The target was a sulfurtransferase TusA family protein from an unclassified Bartonella: MAGFLKPIIYDLRGLKCPMPILKTARRLKNLASGDRLTILSDDPLAEQDFKDLCCKYHLKFDYHHRTGHIAFTIIVT

The starting binder was a nanobody, numbered here sequentially along its chain: QVQLQESGGGLVQPGGSLRLSCAASGSSSDFLLMGWYRQPPGKQREWVATISYREREHYADSVKGRFAISRDNAKNTVYLQMNDLKPEDTAVYYCNAFTLSGESWGQGTQVTVSS

Every structure and binding effect that follows was inferred by computation, not measured.

The first mutant, L33P with F98V, was predicted to bind worse than the starting design. Binder L33 in CDR1 had rested against target I21 and L22, and binder F98 in CDR3 against target L22, A25 and R26. Smaller side chains may have covered this helix poorly, but the mutant could not be placed reliably. The starting design remained the incumbent.

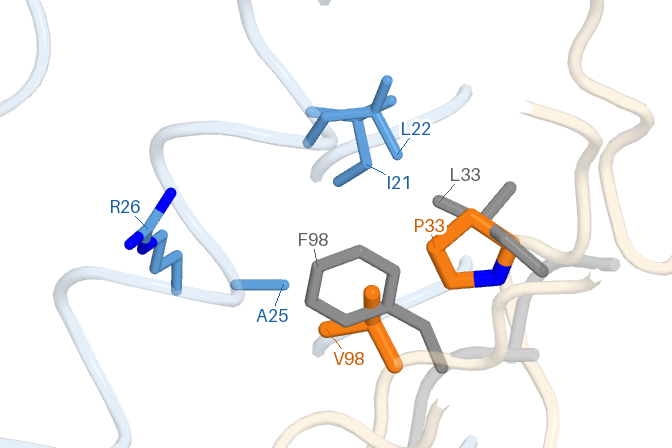
L33P and F98V beside target I21, L22, A25 and R26, with old side chains gray, new ones orange and target residues blue. Each close-up shows one of several predicted models, with close polar atoms joined by dashes; a bond that most other predictions lack is treated as absent in the text.

F98Y with L100D was predicted to be neutral. The tyrosine kept the phenylalanine's contacts, reached target K29 and hydrogen-bonded to the backbone of A25. The aspartate exchanged packing against target L28 and Y57 for polar contacts with K29 and Y57. Gains and losses may have cancelled, and neither edit was kept.

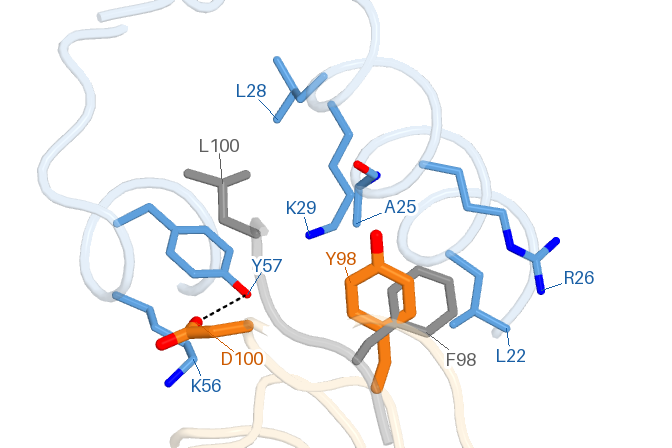
F98Y and L100D among target L22, A25, L28, K29 and Y57.

T50S with E103D was predicted to be harmless, leaving the incumbent in place. The shorter acid preserved the salt bridge to target R26. Serine, lacking threonine's methyl group, only grazed target P18, but binder L33 now met that proline, perhaps compensating.

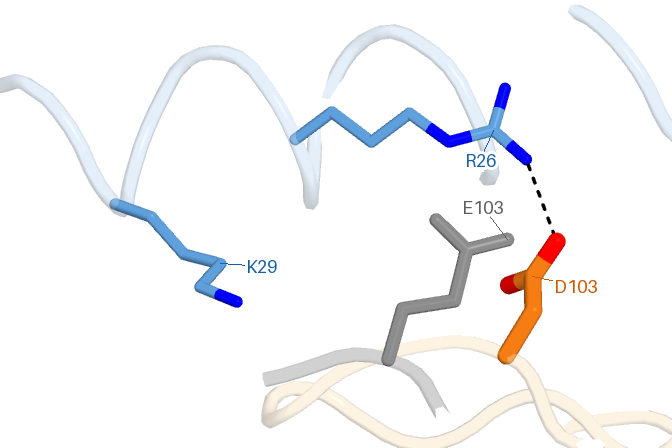
E103D with target R26 and K29.

The mutant carrying Y53V and F98Y was inferior by the score. In CDR2, binder Y53 had lain against target D52 and K56 and hydrogen-bonded to the D52 backbone. No dependable complex emerged, though the earlier tolerance of F98Y cast suspicion on the short, branched valine.

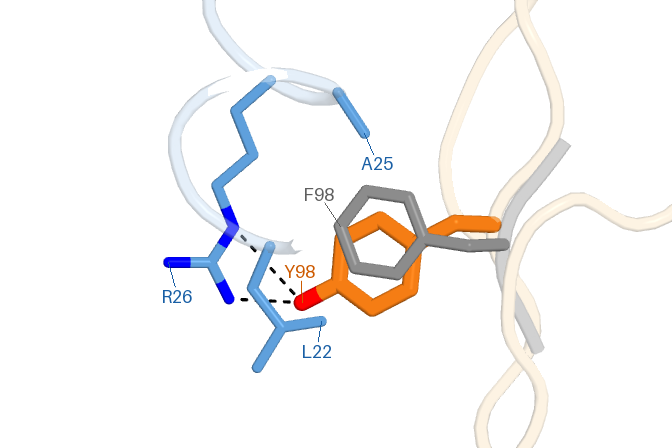
F98Y facing target L22, A25 and R26.

H58Y with F98L was predicted to bind far better, and this mutant became the incumbent. Binder Y58 retained histidine's contacts with the target loop at C17 and P18 and added a hydrogen bond to target D49, plausibly because its hydroxyl reached farther. Binder L98 covered the same target residues as the phenylalanine, so a ring seemed unnecessary there. The new bond was an attractive explanation, although neither edit was tried alone.

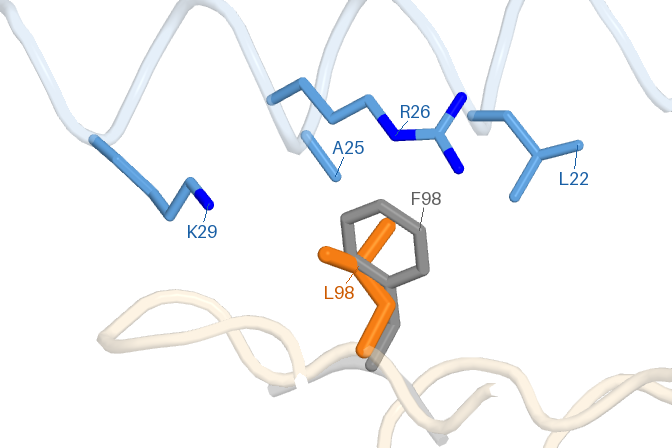
F98L with target L22, A25, R26 and K29.

Y58E with G102S was predicted to be strongly deleterious. The glutamate held on to target C17 but lost P18 and D49, and binder R56 lost its salt bridge to target D52. A negative charge probably sat badly near those acids. Binder position 102 only brushed target K29, before and after.

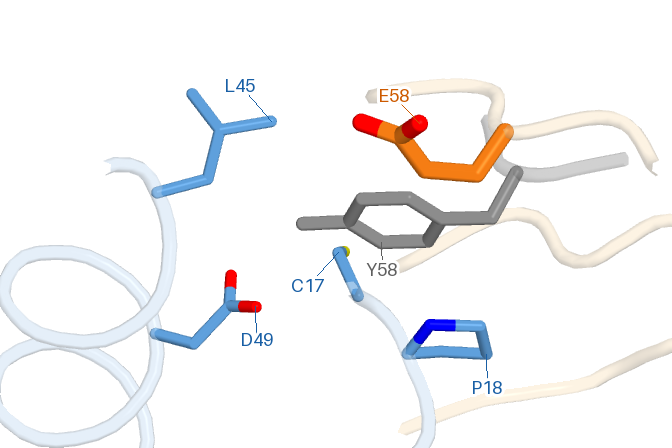
Y58E near target C17, P18, L45 and D49.

Combining Y53Q and Y58V gave a mutant predicted to bind far worse. Both CDR2 tyrosines had supplied a broad ring and a hydrogen bond to the target's acidic helix. Losing them together may have been too costly, but the modelled complex was too uncertain to show new contacts.

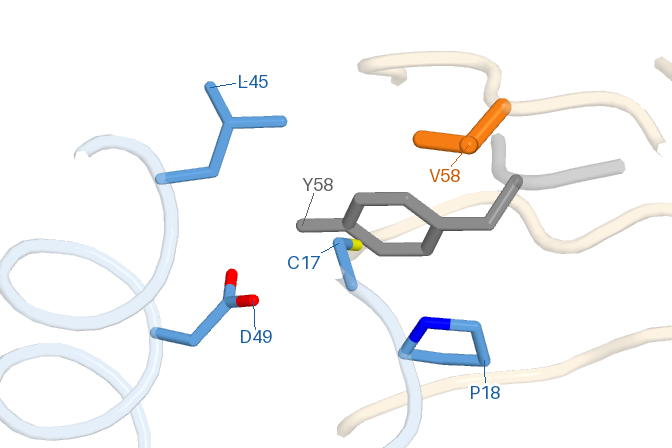
Y58V with target C17, P18, L45 and D49.

Y53F with Y58H was far inferior by the score. Binder F53 still lay against target D52 and K56, without the backbone hydrogen bond. Binder H58 touched target C17 and L45, giving up P18 and the bond to D49. Keeping rings at both positions was apparently insufficient, which suggested that at least one hydroxyl mattered.

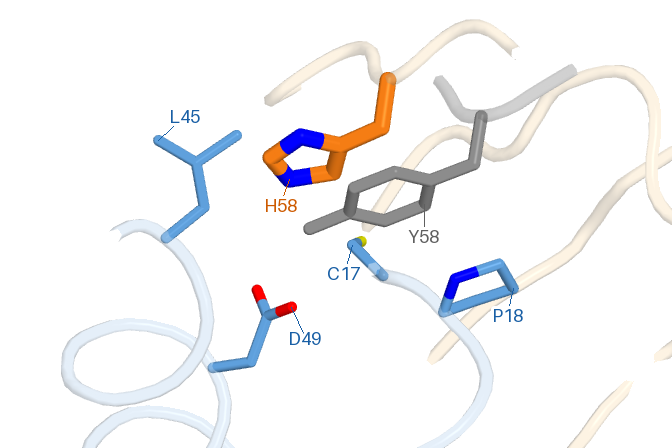
Y58H beside target C17, P18, L45 and D49.

L33Q with S101T was predicted to be very harmful. The glutamine kept target I21 but lost L22, while binder L98 slipped away from target R26. Binder position 101 stayed at the fringe of target K29, so the likelier cause was a polar amide against a hydrophobic patch.

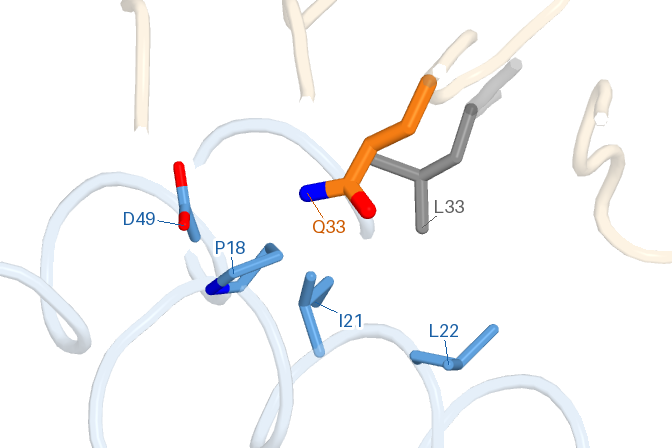
L33Q with target P18, I21, L22 and D49.

Y53H with S101E was predicted to be beneficial, and both edits entered the incumbent. Binder H53 stayed against target D52 and K56 without tyrosine's hydrogen bond, hinting that the hydroxyl at binder position 58 was the more valuable one. Binder E101 scarcely reached target K29, though their opposite charges may have helped. The contacts did not explain the gain: binder R54 even lost a salt bridge to target D52, and binder L98 lost target L22.

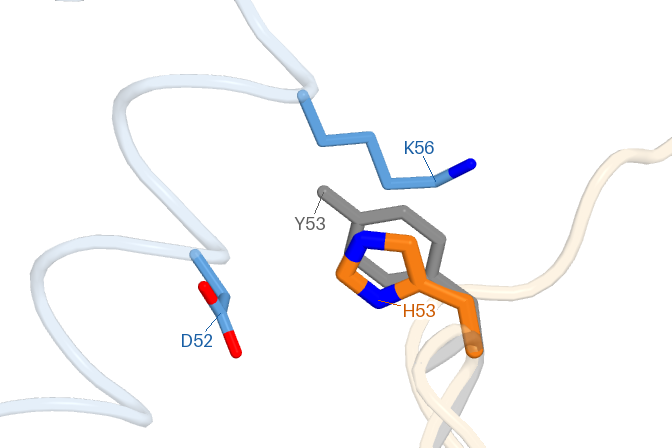
Y53H next to target D52 and K56.

With D30E and E103L, the nanobody was predicted to bind far worse. Binder D30 had formed a salt bridge with target K56, and binder E103 with target R26. The first edit preserved the charge and the second removed it, making E103L the more natural suspect, but there was no trustworthy structure to check.

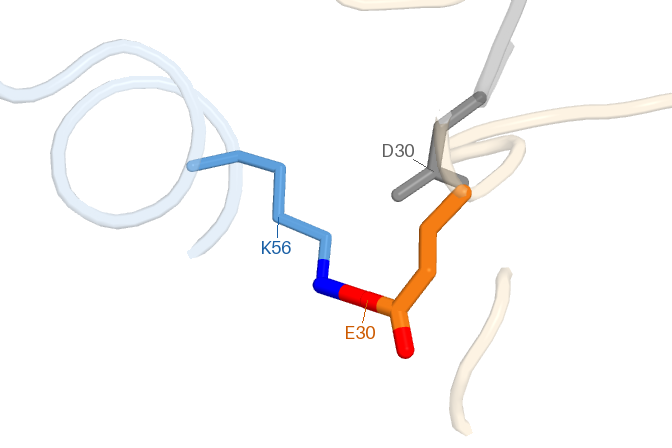
D30E with target K56.

R54K with T99D was superior by the score and became the incumbent. The lysine leaned on target D52 as the arginine had, and binder L98 regained target L22. Binder D99, like the threonine, only skimmed target K29 and Y57. Another acid near that lysine may have helped, although the edits' contributions could not be separated.

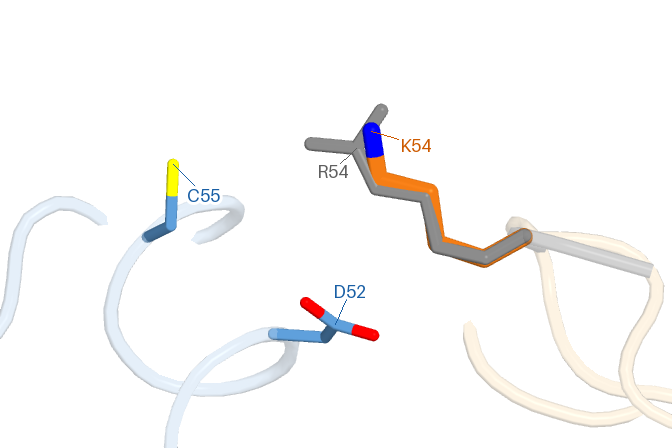
R54K beside target D52 and C55.

K54R with E103W was predicted to be severely deleterious, and its placement on the target was uncertain. The arginine merely restored a residue that earlier incumbents had carried against target D52. The tryptophan removed the acid paired with target R26, again suggesting that this salt bridge mattered.

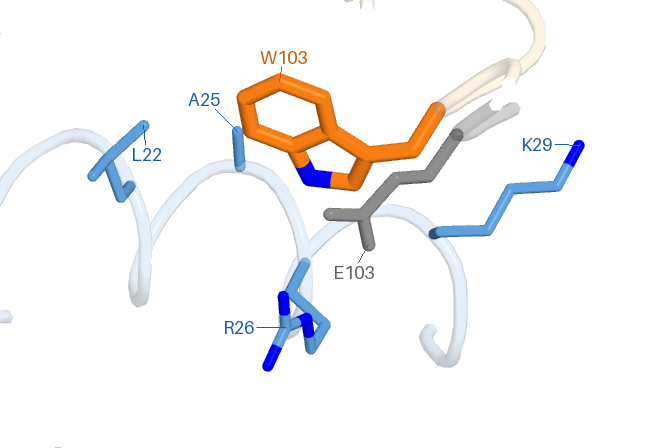
E103W among target L22, A25, R26 and K29.

E55G with G102S was predicted to bind about as well as the incumbent, which stayed. Binder position 55 had no lasting target contact in either form, and position 102 remained marginal to target K29, consistent with little change.

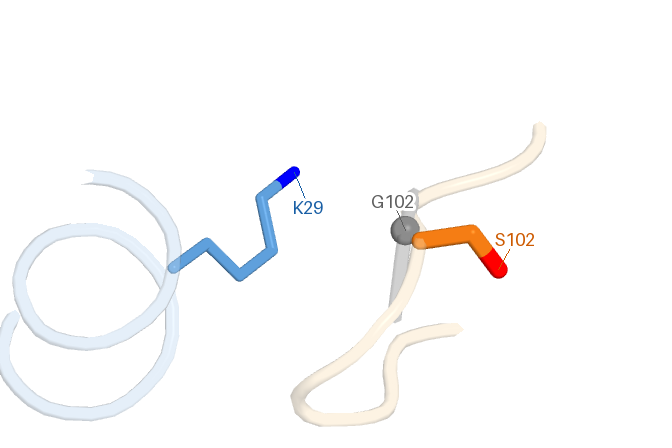
G102S near target K29.

The pair L32S and R56N was predicted to bind much worse. Binder L32 had nestled against target L53, K56 and Y57, and serine no longer reached L53. Binder R56 had lain along target Q48 and formed salt bridges with D49 and D52, acids that the short, neutral asparagine hardly met. Lost hydrophobic contact, lost charge pairing or both could have been responsible.

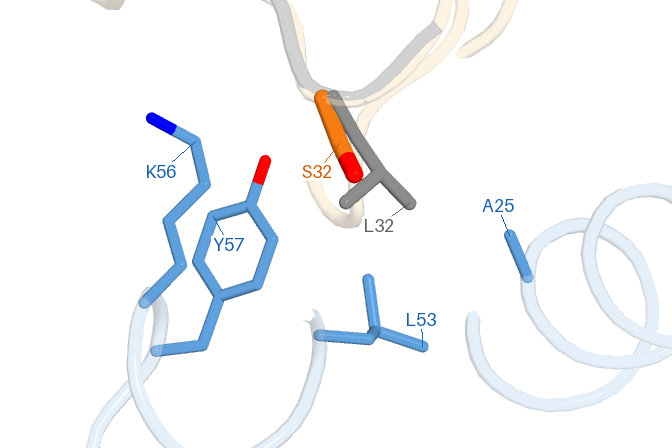
L32S with target A25, L53, K56 and Y57.

R56I with L100D was predicted to be highly harmful. The isoleucine made no stable target contact, and a new salt bridge from binder K54 to target D52 did not rescue the mutant. Binder D100 kept target Y57 and gained a backbone hydrogen bond with K29, but shed leucine's contacts with A25 and L28. Since L100D had appeared in a neutral mutant, losing the arginine seemed the larger problem.

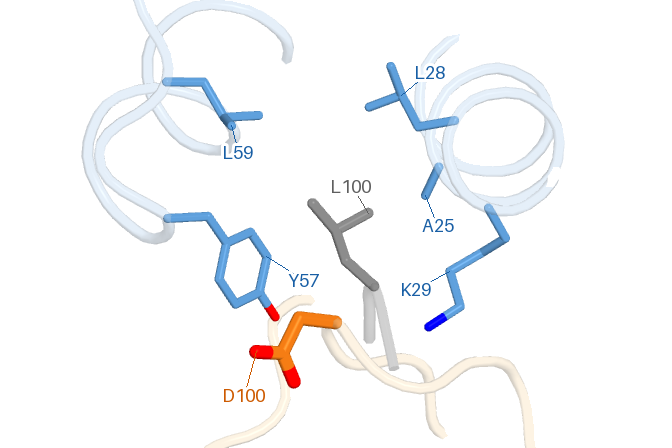
L100D among target A25, L28, K29, Y57 and L59.

F31I with G102S was predicted to be helpful, and both edits were kept. Binder F31 had only grazed target K56, the isoleucine made no persistent contact, and binder S102 stayed peripheral to target K29. These contacts explained little, but binder L100 now reached target L53, perhaps through a shift in the loops.

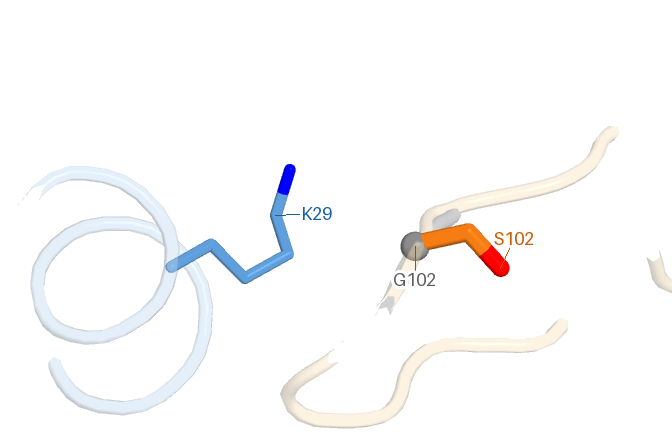
G102S with target K29.

That mutant was the best overall, predicted to bind far better than the start, with a confidently modelled interface. It carried F31I, Y53H, R54K, H58Y, F98L, T99D, S101E and G102S: QVQLQESGGGLVQPGGSLRLSCAASGSSSDILLMGWYRQPPGKQREWVATISHKEREYYADSVKGRFAISRDNAKNTVYLQMNDLKPEDTAVYYCNALDLESESWGQGTQVTVSS

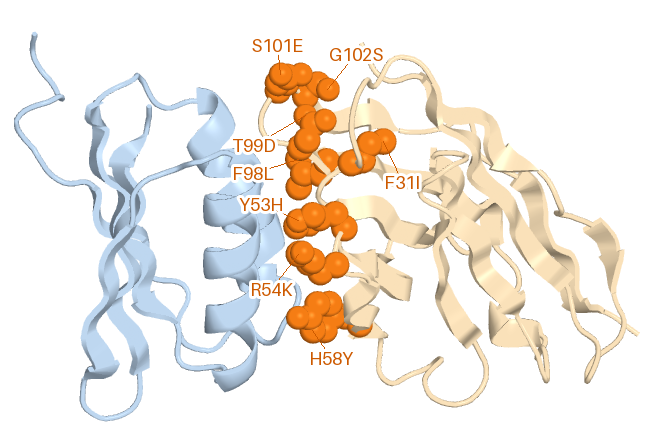
The final complex, with the target pale blue, the binder pale orange and side chains that differ from the start as orange spheres.

For this target, the predictions favored a hydrophobic center: binder leucines at 32, 33, 98 and 100 covering target I21, L22, A25, L28, L53 and Y57. Beside it, binder W47, T50 and Y58 gathered around target P18, with tyrosine preferred at 58, probably for its hydrogen bond to target D49.

Around that center, they favored complementary charge: binder R56 for target D49 and D52, and an acid at binder position 103 for target R26. Binder histidine or tyrosine at 53 and lysine or arginine at 54 suited the surface at target D52, while acids at binder positions 99 and 101 were accepted near target K29.

Because edits came in pairs, the warnings remained inferences. The predictions argued against small or polar replacements for binder L32 and L33, against exchanging Y58 for glutamate, valine or histidine, and against removing the charge at 56 or 103.